# Shaping a nanobody against a bacterial copper-binding protein

The target is a bacterial copper-binding protein that folds into a four-helix bundle. Its site is a helical surface that mixes hydrophobic, polar and charged side chains.

Target sequence: MDHLQEMLRNQPHQPSAMAAIQRCIEACNDCAQACTSCADACLSEKDPGKLIYCIRLDLDCADLCAATGRIISRLTKPNRALTEGVLEACIIACGACADECREHAEMHAHCRICAEACDACAAACQSLLEAMQ

Starting nanobody: QVQLVESGGGLVRPGGSLRLSCAASGSISSFLSMGWYRQAPGKQRELVARILRGGATEYADSVKGRFTISRDNAKNAVYLQMNSLKPEDTAVYYCNAWEYSEGLSKYWGQGTQVTVSS

Here is the predicted structure of the unmutated complex.
């Protein structure tokens, strides 16, 4: 059972972009988890030395997505400039992580899965930025 | 700096079809997304369709089942196949792309007119 949807439906303040907000929170949470798991899976591989940059970008992306999901969950008195800046930073982190994970995706399924989650998160952040216009 | 040039717009009767093309001046293989937006007179610009680098697509509800976005990395082009056109599809259609390589870059074409009328 996903409590996010119930929580957002019952917020006292309902912004016009709520659907985009919900999708972006979901994608951020999913991507943060996927990147966390991918980094750990990379450490468990036979030759993790070839995956060091992938691990580094997974960690950065996981942190950015986690922070972004928390910030956009807060509907009171939003700081527009802060929200836009964090969404743009999250897009950049997701893009870089997805590019690196794609280099290893044929060899490692966890890298392919992570790249897909990063692409989806970047798109959700892009959609939310557009809805805020 | 990448330039996007749209083509394929025109006048068509309801129920008809058009295929829009967006040609990029450079490689599109590294773009995060490419897509089509439209703006009707007196209305705000809206997303029509988007294709992500990994191949996933997104569509506005109003065009699902009628429009198809595709990309051809070898030709540095994105296409919008528009079937079963309706008068409410009348708008200027803009190509858009997002890239992250040195900061987040957003590119827009100049637009191509689509008019659906009896």
């Amino acid at each position: 059972m996903d409590h996010l949807q119930e929580m957002l439906r019952n917020q006292p303040h309902q912004p016009s972009a709520m659907a985009a907000i919900q999708r972006c929170i979901e994608a951020c949470n999913d991507c943060a988890q996927a990147c966390t798991s991918c980094a750990d899976a990379c450490l468990s591989e036979k030759d993790p030395g070839k995956l060091i940059y992938c691990i580094r970008l997974d960690l950065d992306c996981a942190d950015l997505c986690a922070a972004t999901g928390r910030i956009i969950s807060r509907l009171t008195k939003p700081n527009r400039a802060l929200t836009e800046g964090v969404l743009e930073a999250c897009i950049i982190a997701c893009g870089a992580c997805a590019d690196e994970c794609r280099e290893h995706a044929e060899m490692h399924a966890h890298c392919r899965i992570c790249a897909e989650a990063c692409d989806a998160c970047a798109a959700a952040c892009q959609s939310l930025l557009e809805a805020m216009q | 700096q990448v330039q996007l040039v749209e083509s394929g717009g025109g006048l068509v009767r309801p129920g008809g079809s058009l295929r829009l093309s967006c040609a990029a001046s450079g490689s599109i293989s590294s773009f995060l997304s490419m897509g089509w937006y439209r703006q009707a007179p007196g209305k705000q610009r809206e997303l029509v369709a988007r294709i992500l680098r990994g191949g996933a697509t997104e569509y506005a509800d109003s065009v699902k089942g009628r429009f198809t976005i595709s990309r051809d990395n070898a030709k540095n082009a994105v296409y919008l196949q528009m079937n079963s056109l309706k008068p409410e599809d009348t708008a200027v259609y803009y190509c858009n792309a997002w890239e992250y390589s040195e900061g987040l870059s957003k590119y827009w074409g100049q637009g191509t007119q689509v008019t659906v009328s009896s």

All structures and outcomes here are computational predictions, not experimental measurements. Residues are numbered sequentially along each chain, not by an antibody scheme. Mutations are always in the binder, and each variant is built on and compared with the incumbent, the best design so far.

## G103P + L104V

Problem: In CDR3, G103 grazes target I92, while L104 packs against target E88, I91 and I92. How do proline and valine fare?

Solution: The variant is disfavored by the calculation and has no reliable pose. Proline may constrain the loop, or valine may fall short of the isoleucines.

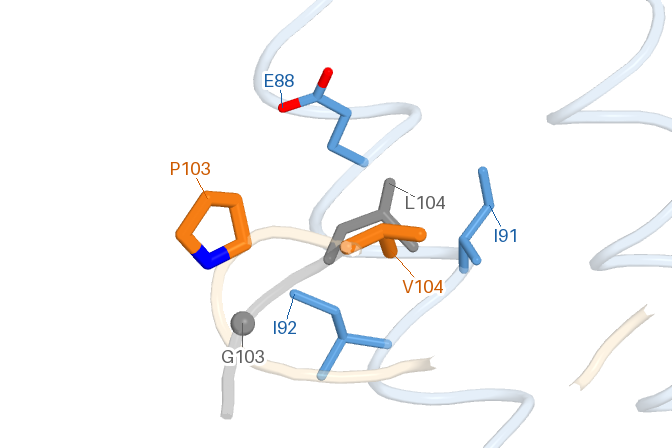
G103P + L104V on the incumbent's pose near target E88, I91 and I92, with old side chains gray, new ones orange and target residues blue. Here and below, any dashes link polar atoms that lie close in one sampled model; a bond that most other predictions lack is treated as absent in the text.

## S33D + R53L

Problem: S33 in CDR1 hydrogen-bonds to target Q126. R53 in CDR2 forms a salt bridge with target D99 but lies near the like-charged target R102. What follows from replacing both?

Solution: Predicted binding is much weaker, and the placement is uncertain. Adding an acid and removing a base may suit this acid-rich site poorly.

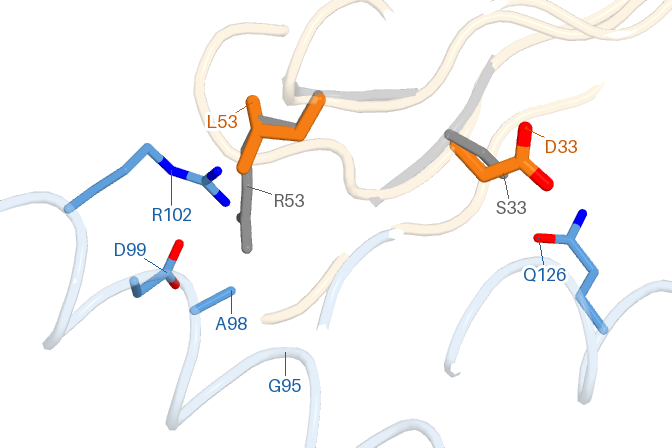
S33D + R53L on the incumbent's pose, with target D99, R102 and Q126.

## L32I + S33T

Problem: In CDR1, L32 only brushes target I91 and G95, and S33 bonds to target Q126. What do β-branched side chains do here?

Solution: The pair is far superior by the score and becomes the incumbent. T33 keeps the hydrogen bond and also packs on Q126, while I32 lightly touches I91 and target A122. The backbone of binder G54 gains a hydrogen bond to target D119. Branching may steady the loop, though neither mutation can be credited alone.

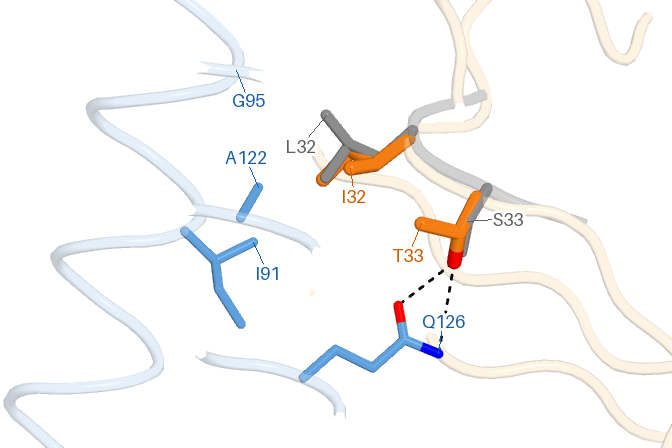
L32I + S33T beside target I91, G95, A122 and Q126.

## R53Y + Y100H

Problem: R53 pairs with target D99 and rests against target R102. Y100 in CDR3 packs on target I92, G95 and A96, and hydrogen-bonds to D99 and the G95 backbone. What comes of exchanging both?

Solution: The change is computed to be favorable, and both mutations are carried forward. Y53 packs on R102, giving up the salt bridge but plausibly relieving repulsion. H100 loses I92 yet keeps both hydrogen bonds and the packing on G95 and A96. Binder I32 now packs on target I91 and A122.

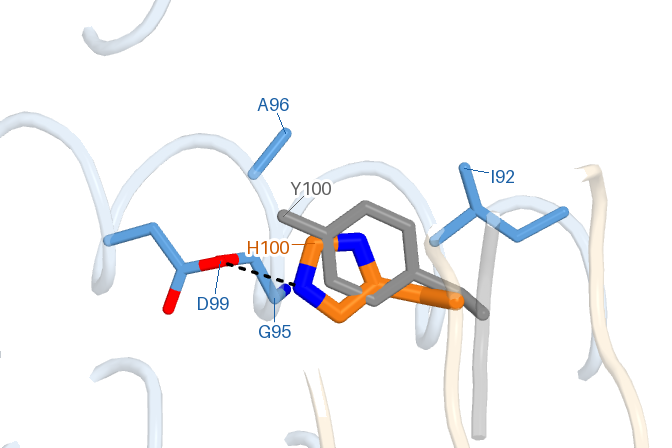
Y100H with target I92, G95, A96 and D99.

## W98T + L104F

Problem: W98 in CDR3 spans target I91, Q126, L129 and E130, and L104 covers target E88, I91 and I92. What if one shrinks and the other grows?

Solution: The calculation strongly disfavors this variant and finds no dependable pose. Threonine probably cannot cover the surface that tryptophan does, and phenylalanine may fit poorly.

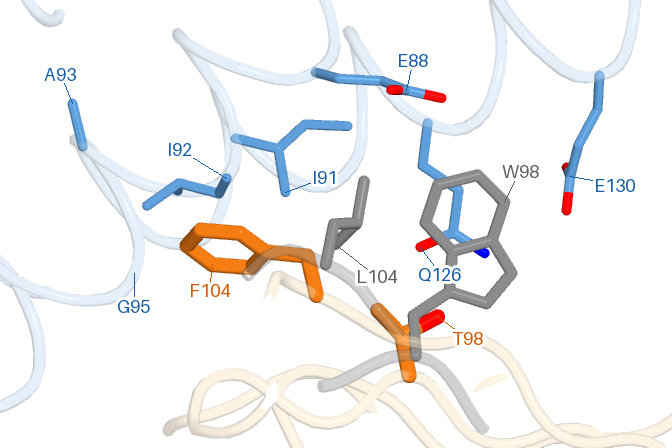
W98T + L104F on the incumbent's pose, with target E88, I91, I92, Q126 and E130.

## I32L + H100Y

Problem: I32 packs on target I91 and A122, while H100 sits over target G95 and A96, bonding to D99 and the G95 backbone. How do the original residues perform now?

Solution: They are predicted to destabilize the complex greatly. The pose shifts, taking L32 to target E88, I91 and I92 and leaving Y100 against E88. Tyrosine made the hydrogen bonds in earlier designs, so their loss probably reflects this combination of residues.

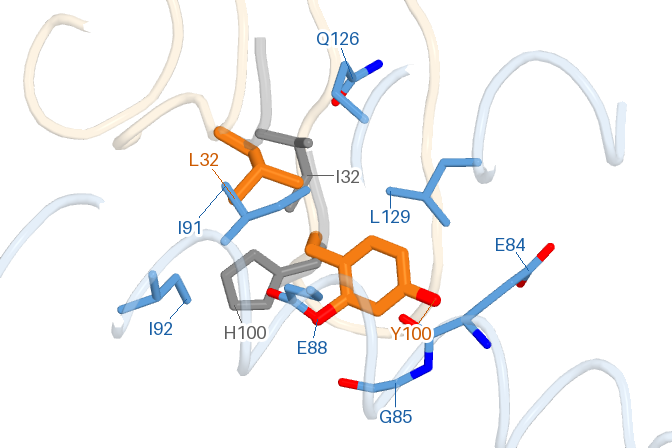
I32L + H100Y, with the incumbent laid onto the variant's pose, near target E88, I91 and I92.

## G54A + E58Q

Problem: In CDR2, the G54 backbone bonds to target D119, and E58 forms a salt bridge with target R23. What comes of adding a methyl and removing a charge?

Solution: The result is far inferior by the score, with no trustworthy pose. Glutamine cannot form the salt bridge, and alanine may disturb the turn.

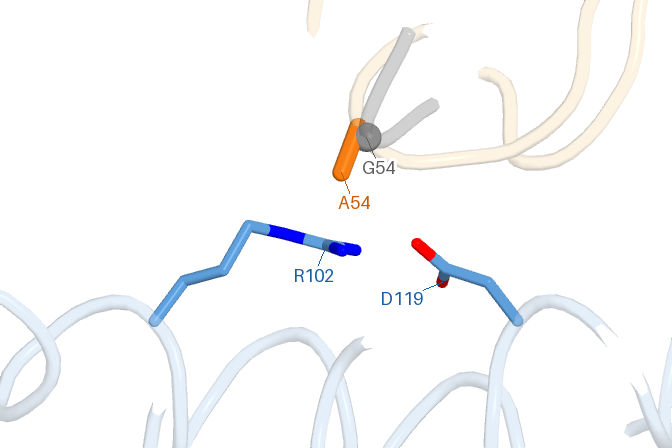
G54A on the incumbent's pose, near target R102 and D119.

## E58Q + L104N

Problem: E58 pairs with target R23, and L104 lies on target E88, I91 and I92. Can neutral amides serve at both positions?

Solution: Predicted binding is much weaker. The binder moves, Q58 packs on target A123, and N104 makes no lasting contact. Polar asparagine is probably a poor partner for the isoleucines, but the lost salt bridge may matter too.

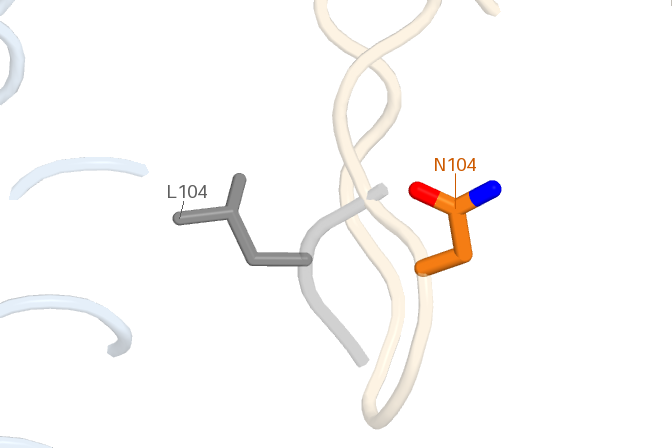
L104N, with the incumbent laid onto the variant's pose and no target residue near enough to draw.

## R50S + L52Y

Problem: R50 in CDR2 forms a salt bridge with target E130 and hydrogen-bonds to target S127 and the A123 backbone, though it lies near target R23. L52 packs on target D119 and A123. How do serine and tyrosine compare?

Solution: They are computed to be highly unfavorable, and the pose is unresolved. Serine lacks the reach and charge for arginine's network, and tyrosine may crowd the helix.

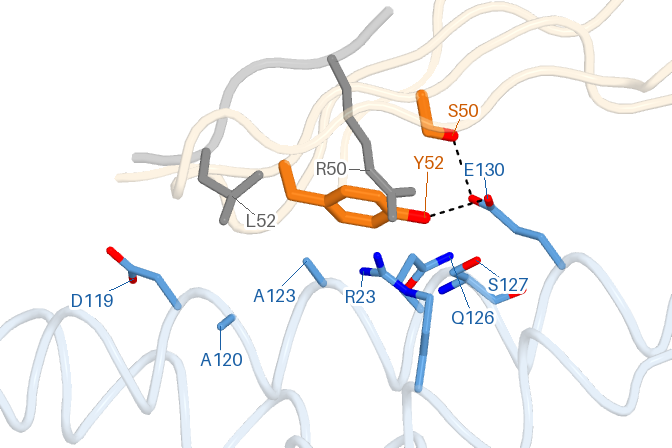
R50S + L52Y with target R23, D119, A123, S127 and E130.

## R50G + L52F

Problem: R50 again engages target A123, S127 and E130, with L52 against target D119 and A123. What about glycine and phenylalanine?

Solution: This pair is also heavily disfavored by the calculation, with no convincing pose. Like the previous variant, it removes the arginine and adds a ring at 52, so the two possible causes cannot be separated.

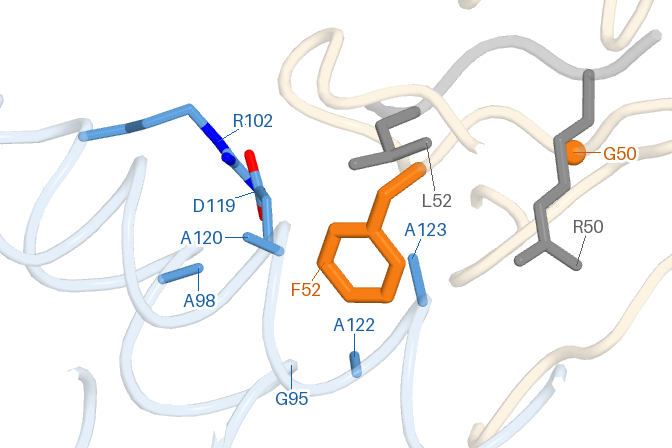
R50G + L52F with target D119, A122 and A123.

## H100V

Problem: H100 packs on target G95 and A96 and bonds to D99 and the G95 backbone. What does valine do in its place?

Solution: Predicted binding falls sharply. The pose shifts, and V100 packs on target E88 instead. Valine's side chain cannot hydrogen-bond, which suggests that histidine's polar contacts help position the binder.

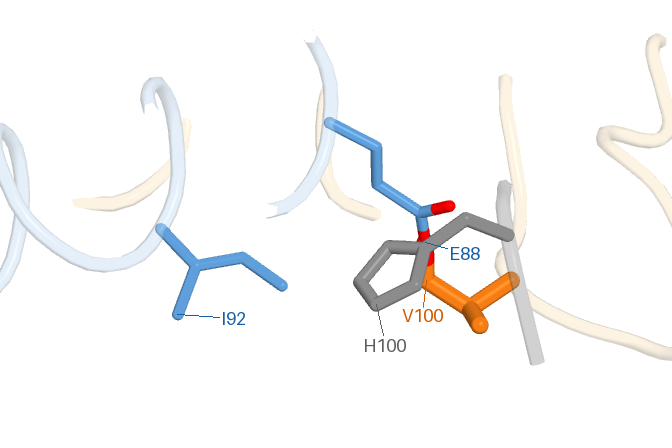
H100V, with the incumbent laid onto the variant's pose, near target E88 and I92.

## W98R + H100N

Problem: W98 covers target I91, Q126, L129 and E130, while H100 engages target G95, A96 and D99. How does CDR3 fare with arginine and asparagine?

Solution: The variant is far inferior by the score and cannot be placed with confidence. A charge likely suits I91 and L129 poorly, and asparagine may not reproduce histidine's geometry.

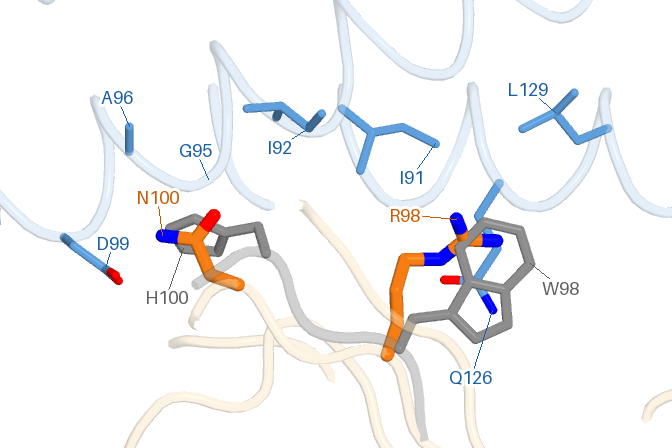
W98R + H100N on the incumbent's pose, with target I91, G95, D99, Q126 and L129.

## G54A

Problem: G54 bonds to target D119 through its backbone. What does alanine do on its own?

Solution: It is computed to be unfavorable. A54 only skims D119, and binder Y37 loses a hydrogen bond to target Q126. Glycine may permit a backbone shape that alanine resists. The penalty is smaller than with E58Q added, suggesting that E58 also contributes.

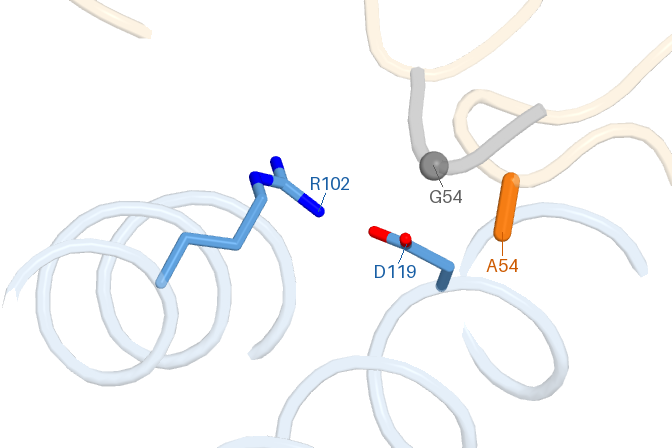
G54A beside target R102 and D119.

## L52V

Problem: L52 rests on target D119 and A123. What is the effect of a shorter, β-branched side chain?

Solution: L52V is predicted to stabilize the complex and joins the incumbent. V52 keeps only the D119 contact, but binder T33 now packs on A123 and binder R50 on target Q126, while I32 loses target I91. The smaller residue may let its neighbors settle closer to the helix.

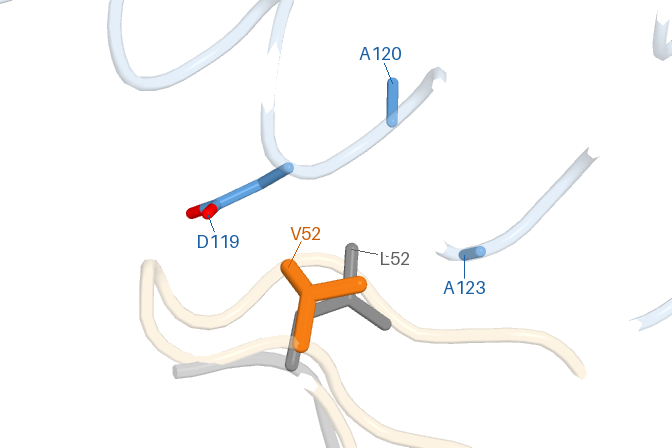
L52V with target D119, A120 and A123.

## Y53R + E102G

Problem: Y53 packs on target R102, and the binder's own E102 in CDR3 has no stable target contact. What do arginine and glycine bring?

Solution: The calculation disfavors them. R53 forms salt bridges with target D99 and D119 but again sits near R102, and G102 makes no steady contact. The binder loses its hydrogen bonds from G54 to D119 and from Y37 to target Q126, plus the salt bridge from K106 to target E88. These losses may outweigh the gains, and either mutation could be responsible.

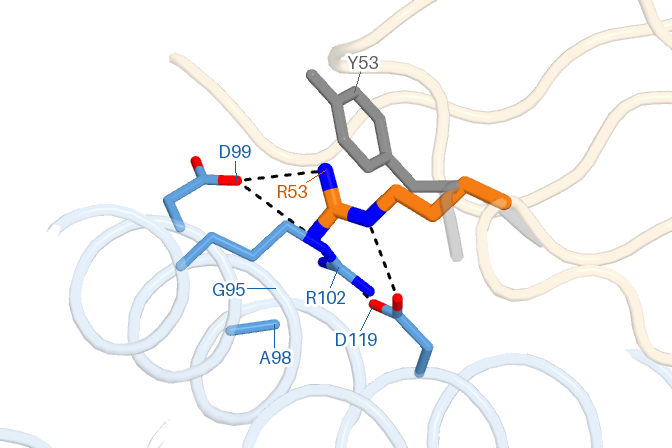
Y53R with target D99, R102 and D119.

## The resulting design

The best design carries L32I + S33T + L52V + R53Y + Y100H. It is far superior to the start by the score, and its interface is predicted with confidence.

Final sequence: QVQLVESGGGLVRPGGSLRLSCAASGSISSFITMGWYRQAPGKQRELVARIVYGGATEYADSVKGRFTISRDNAKNAVYLQMNSLKPEDTAVYYCNAWEHSEGLSKYWGQGTQVTVSS

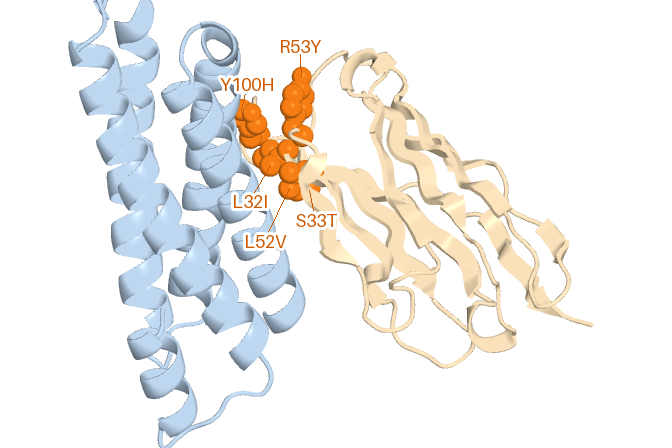
The whole final complex, with the target pale blue, the binder pale orange and side chains that differ from the start as orange spheres.

## What this target wants from a binder

The predictions favor hydrophobic cover from binder W98 over target I91 and L129, and from L104 over I91 and I92. They also favor a polar ring at 100, where histidine bonds to target D99 and the G95 backbone.

Around target Q126, S127 and E130, the preferred design uses polar groups from T33, R50 and framework Y37, with β-branched I32 nearby. Binder K106 supplies a positive charge for target E88. In CDR2, the calculation favors compact valine at 52, a neutral aromatic at 53 against target R102, and glycine at 54 for the backbone bond to target D119.

The predictions advise against valine at 100 and alanine at 54, each disfavored alone. Evidence from paired mutations also argues against replacing R50, E58, W98 or L104, and against placing an acid at 33 or a large ring at 52.